# Side-chain substitutions in a minibinder against an Acidianus PadR-like regulator

The target is a PadR-like family transcriptional regulator from Acidianus: MQNNIKFELRTYHVHFHRGRGLRHIILYLLYTNGPLTGAEIMEKVEESSMGMWRPSPGSVYPMIRELEAEGLIEVVKTEGTKKYYGLTNKGKELLGGIPKERRIDNAITELESLVDYILDNWDSLNSEEKDRIRKIVEKLKSVS

The starting minibinder has 63 residues: SVDEIIEEKRERFKRFLVRLIQDMLSANGGFSPSFMVEMVSDLVEDFKEDIKELREELEKQQQ

Structure prediction before any mutation:
């Protein structure tokens, strides 16, 4: 009977750090879901991490205030004491949610960064992901 | 065991990270590559610190 082990596994949560990860997740959630309250942000962080992270008001609300001070998010609606936060145009531009003109130099630089990331994490990719990368390489070779 | 608990958290994090990357790549409007790289890099670093702390706490409880 492994009930104690299963219970122990469920009660050991990874503490949510005050690192830049929480910042990025909040921005991502506001981009994908639209305006959210602080409580909804906490709920969706837990949901998107499949219960791995459960942020507290003590970590989320200071981060919200920091993002507000940076001009990346703003209050877009108020219902009583509830504030709904949404991305500003500056926040949307940071995430790249608006189609942008690409200069070839910028595109090459971005490609180099993505290649470096993929190569650094090559062993984490499954066979389908590796095959997609091989097809990209074949496409690039076909123009030479 | 401590190793089993840590491995379960690693597997969960991998699934989360793969899902997140897939969602960002499939999103309408797209995410900038630099944002995606920074987000993933920072999440991995945060996870490494969380796991280090969790292992230390679990090992202390088993002494």

On the target, the site includes a helical surface bearing His24, Ile25, Tyr28, Tyr31 and Thr32, with Leu95 nearby. A loop from Tyr12 to Gly19 and another containing Met50, Met52 and Trp53 extend this surface. The binder meets it with two helices and their connecting loop.

All structures and effects on binding described here are computed, with none measured by experiment. Each design is made from the best design so far and compared with it, and substitutions carry forward only where stated.

1. Phe16Tyr, in binder helix 1, is predicted to be tolerated, without benefit. Either ring rests against target Ser48, Ser49, Met52 and Trp53. The added hydroxyl finds no hydrogen-bond partner on the target, which may explain why it adds nothing.

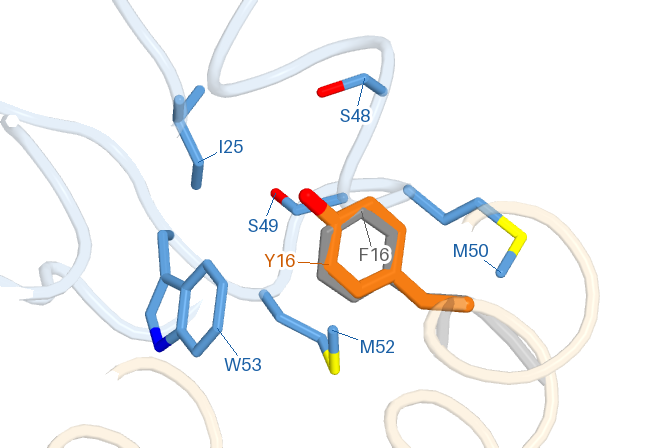
Phe16Tyr beside target Ser48, Ser49, Met52 and Trp53, with the old side chain gray, the new one orange and target residues blue. Here and below, any dashes link polar atoms that lie close in one sampled model; only those that persist from model to model count as bonds in the text.

2. Ala27Tyr, in the binder loop, is predicted to stabilize the complex. Alanine has no lasting contact, whereas tyrosine lies against target Tyr31 and Thr32 and hydrogen-bonds to the Tyr31 backbone. The larger side chain probably helps by covering surface that a methyl group cannot reach. The substitution is carried forward.

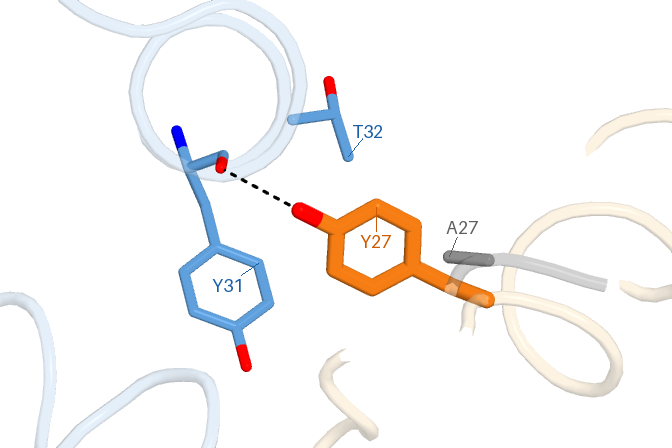
Ala27Tyr with target Tyr31 and Thr32.

3. Gln61Glu, near the end of helix 2, leaves predicted affinity about the same. Neither side chain makes a steady contact here, so the new negative charge presumably has little to act on.

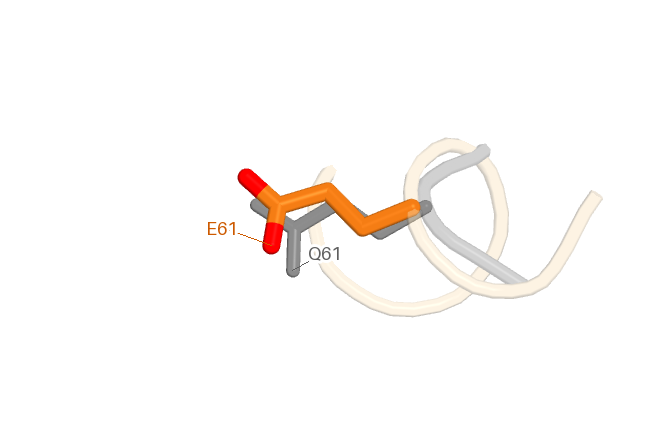
Gln61Glu, with no target residue close enough to show.

4. Ser32Thr in the loop and Leu43Phe in helix 2 are together predicted to be severely damaging. Threonine keeps the backbone hydrogen bond to target Leu95, packs against that residue and bonds to the target Leu94 backbone. Phenylalanine retains leucine's contacts with target Gly21, Ile25 and Trp53 and adds target Phe16. These extra contacts do not explain the loss. Crowding by the ring is plausible, but neither substitution is tested alone.

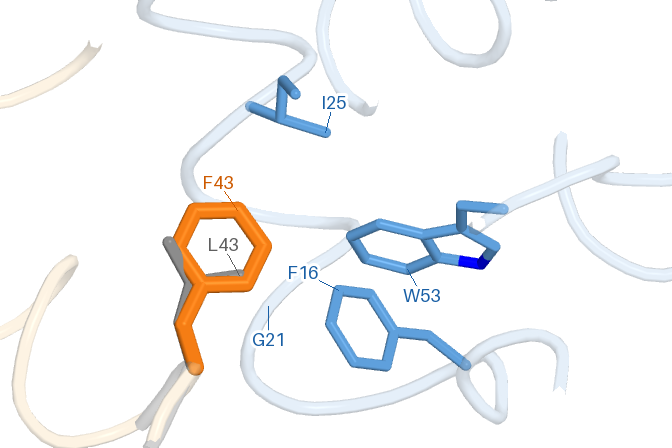
Leu43Phe among target Phe16, Gly21, Ile25 and Trp53.

5. Leu20Thr, in helix 1, is expected neither to help nor to hurt. The shorter, more polar threonine loses leucine's contact with target Tyr28, and the binder shifts position. That contact appears dispensable, perhaps because other binder residues also cover the ring.

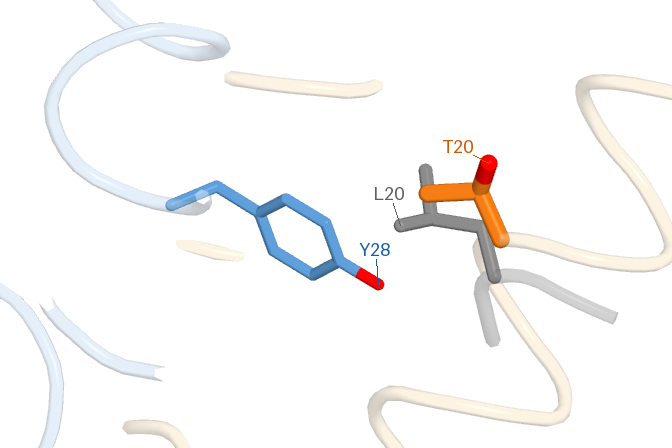
Leu20Thr near target Tyr28.

6. With Arg12Lys, in helix 1, the design is predicted to bind about equally well. Arginine only grazes target Met50, Gly51 and Met52, while lysine lies against Met50 and hydrogen-bonds to its backbone. Both are flexible and positively charged, and they seem interchangeable here.

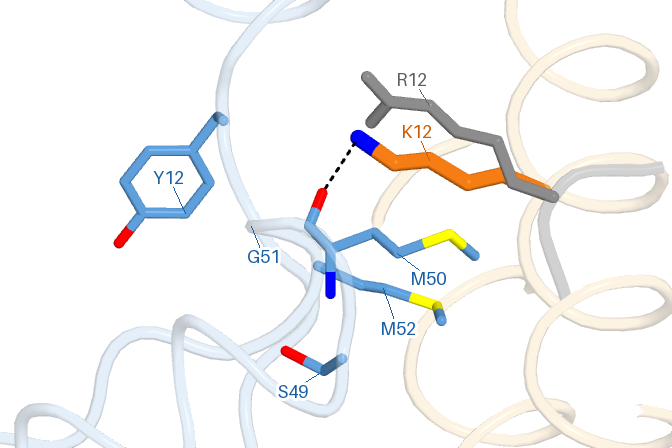
Arg12Lys beside target Met50, Gly51 and Met52.

7. Lys9Ile, in helix 1, is predicted to be neutral. A glancing contact with target Met52 gives way to packing against target Leu9. Isoleucine suits this nonpolar neighbor, but the small patch apparently offers no net gain.

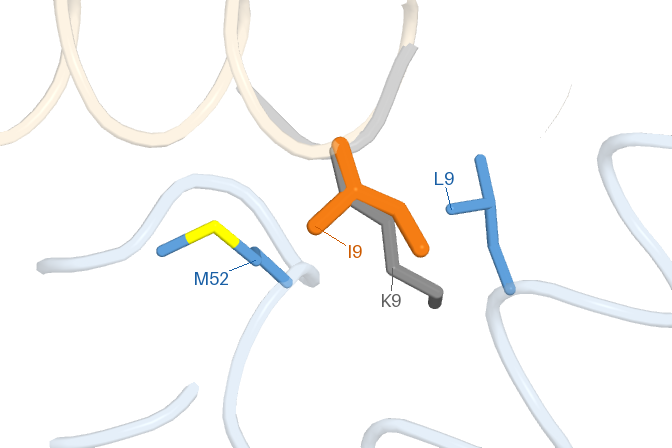
Lys9Ile with target Leu9 and Met52.

8. Phe31Tyr, in the binder loop, makes predicted affinity much lower. The ring stays against target Tyr28 and Tyr31 but exchanges target Thr32 for Leu95, and binder Phe16 loses touch with target Met52. Since only a hydroxyl is added, a likely inference is that this niche fits a plain phenyl ring closely and accommodates an extra polar atom poorly.

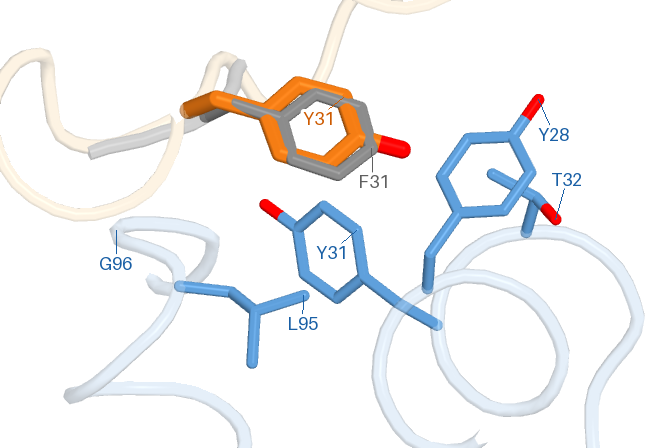
Binder Phe31Tyr among target Tyr28, Tyr31, Thr32 and Leu95.

9. Leu43Ile and Phe47Leu, a turn apart in helix 2, are together expected to hurt. Isoleucine keeps target Ile25 and Trp53 but loses Gly21. Binder Leu47 meets target Met52 and Trp53, where phenylalanine only brushes Met52, and the binder settles differently. Branching close to the backbone may fit position 43 poorly, although either substitution could be responsible.

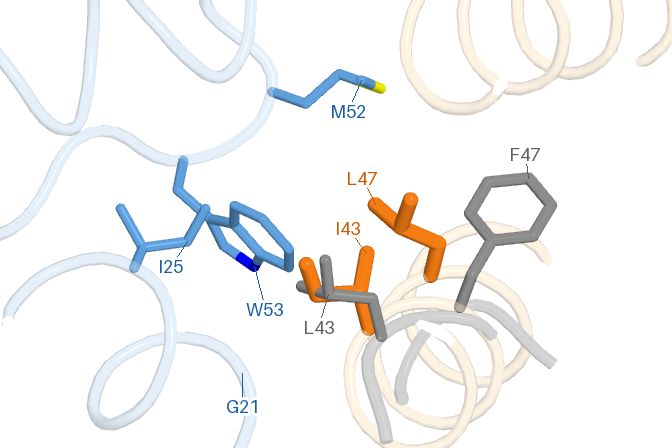
Leu43Ile and Phe47Leu with target Gly21, Ile25, Met52 and Trp53.

10. Gly30Asn in the loop and Leu58Val in helix 2 are predicted to be tolerated, with no advantage. Asparagine preserves the hydrogen bond from its backbone to target Tyr31 and reaches target Gly96. Valine touches target Leu9, where leucine has no steady partner. Binder Gly29, however, loses its bond to target Tyr31, possibly offsetting these gains.

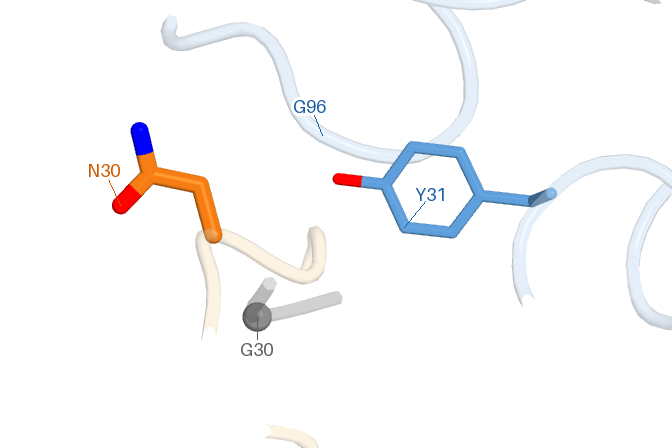
Gly30Asn beside target Tyr31 and Gly96.

11. Glu45Trp, in helix 2, has little effect on predicted binding. Tryptophan lies against target Arg20, which glutamate scarcely reaches. Aromatic rings often pair well with arginine, but any benefit may be balanced by the loss of contact between binder Phe16 and target Met52.

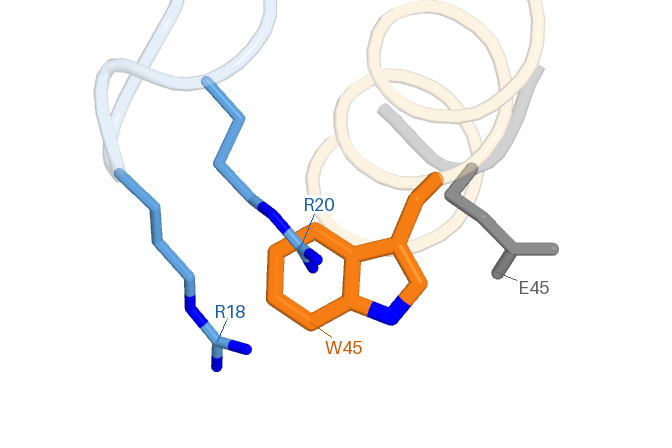
Glu45Trp near target Arg18 and Arg20.

12. Asp23His in helix 1 and Asp46Glu in helix 2 are together predicted to be advantageous. Where Asp23 only skims target Tyr28, histidine hydrogen-bonds to it and packs against both it and target Thr32. Glu46 gives up aspartate's salt bridge to target Arg20, but binder Glu45 forms one. The longer Glu46 also hydrogen-bonds to the target backbone at Arg20 as well as Gly21, and rests against target Phe16 and Arg20. Greater reach may help at either position, though their contributions cannot be separated. Both substitutions are carried forward.

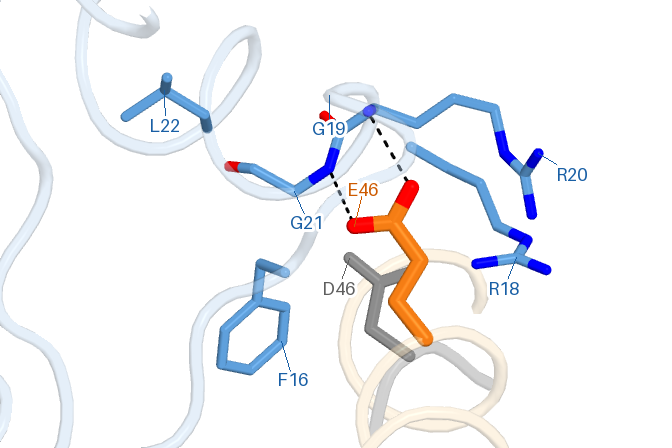
Asp46Glu with target Phe16, Arg18, Arg20 and Gly21.

13. Leu20Thr, now tried with His23 nearby in helix 1, is again predicted to be neutral. This time threonine maintains the contact with target Tyr28. Similar outcomes with and without that contact suggest that it contributes little.

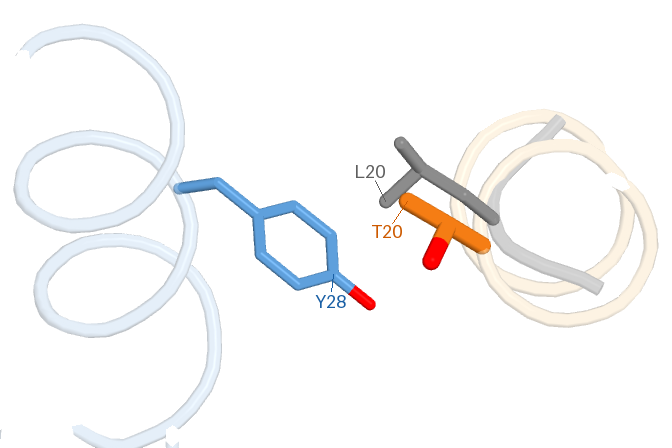
Leu20Thr beside target Tyr28.

14. Arg15Leu, in helix 1, leaves the predicted stability of the complex essentially unchanged. Both residues lie against target Met50. Leucine can probably stand in for the hydrocarbon part of arginine, so the charge seems unnecessary.

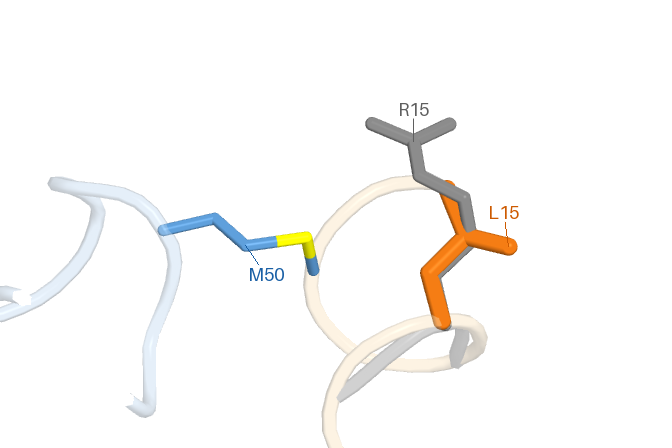
Arg15Leu next to target Met50.

15. With Asp50Gly, in helix 2, the design is predicted to bind better. Aspartate touches target Val14 and hydrogen-bonds to the backbone of target Phe16, whereas glycine only brushes target Val14 and His15. Other contacts rearrange: binder Lys9 reaches target Val14, binder Arg12 bonds to the target Met50 backbone, and binder Phe16 trades target Met52 for Trp53, while binder His23 and Glu46 lose some packing. The contacts give no clear explanation, but removing the carboxylate may spare the cost of partly burying a charge. The substitution is carried forward.

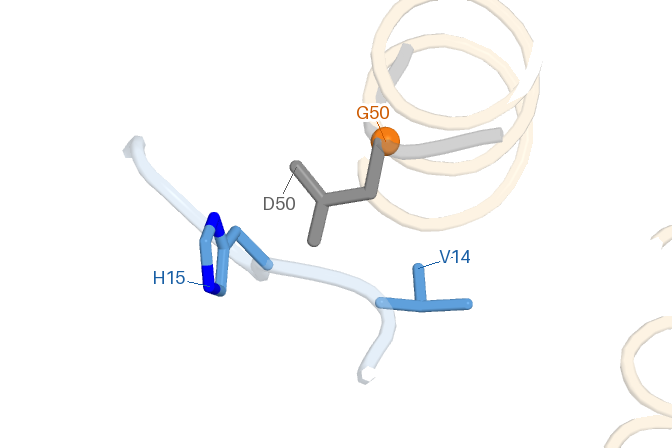
Asp50Gly near target Val14 and His15.

16. Phe13Asn in helix 1 and Phe31Ile in the loop are predicted to destabilize the complex greatly. Asparagine loses the ring's packing against target Phe16 and scarcely reaches target Met52. Isoleucine keeps target Tyr28 and Tyr31 but loses Thr32. The binder shifts, and helix 1 loses contacts with target Leu9. Reduced nonpolar packing is a likely cause, though it cannot be assigned to one position.

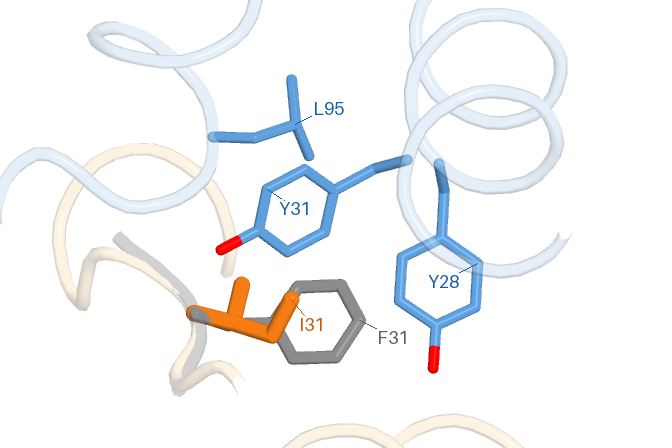
Binder Phe31Ile with target Tyr28, Tyr31 and Leu95.

17. Glu53Asp and Gln62Ala, both in helix 2, are expected to make little difference. The shorter aspartate still hydrogen-bonds to target His17, though it no longer packs against the ring. Position 62 has no lasting contact with either side chain, so the interface changes little.

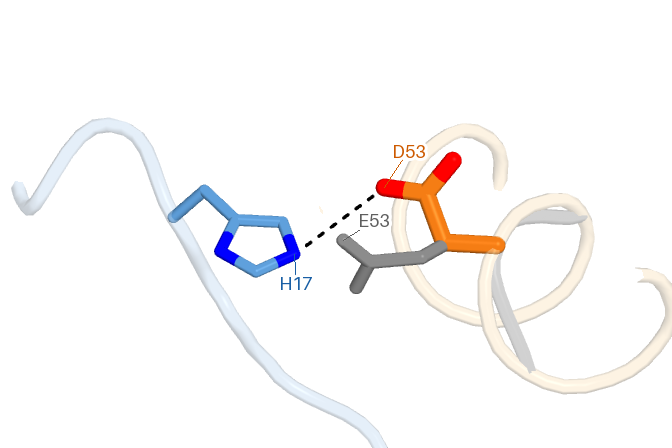
Glu53Asp beside target His17.

The best design overall is design 15, which carries Asp23His, Ala27Tyr, Asp46Glu and Asp50Gly. It is predicted to bind far better than the starting minibinder, and its interface is modelled with confidence.

Its sequence is: SVDEIIEEKRERFKRFLVRLIQHMLSYNGGFSPSFMVEMVSDLVEEFKEGIKELREELEKQQQ

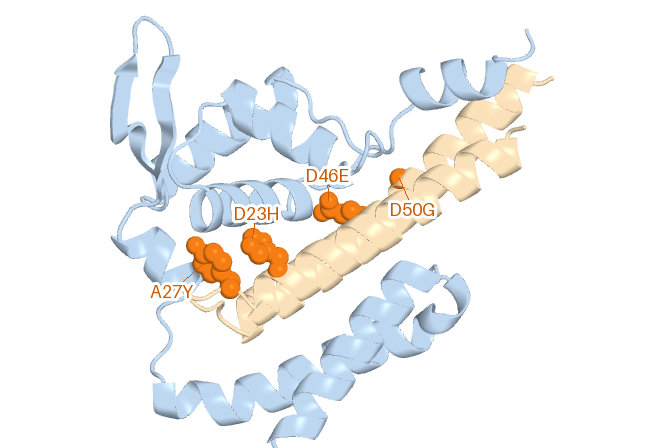
The final complex, with the target pale blue, the binder pale orange and the side chains that differ from the start as orange spheres.

For this target, the predictions favor aromatic coverage of its Tyr28, Tyr31 and Thr32. Binder position 27 benefits from tyrosine, which combines packing with a hydrogen bond, while position 31 prefers phenylalanine to tyrosine. Binder Phe13, Phe16, Phe35, Met39, Leu43 and Phe47 continue the nonpolar face across target His24, Ile25, Met52 and Trp53, although Phe35 and Met39 are never varied.

Around that face, the predictions favor His23 and Glu46 as a pair, polar residues long enough to hydrogen-bond to target Tyr28 and to the target backbone at Arg20 and Gly21. They also favor glycine over aspartate at binder position 50, opposite target Val14. Positions 9, 12, 15, 16, 20 and 45 of the binder accept the alternatives tried without predicted gain.

The changes to avoid, on these predictions, are Phe31Tyr and the pairs Ser32Thr with Leu43Phe, Leu43Ile with Phe47Leu, and Phe13Asn with Phe31Ile. Each alters binder Phe31 or Leu43, so preserving those two shapes is the cautious choice, even when a replacement offers additional contacts.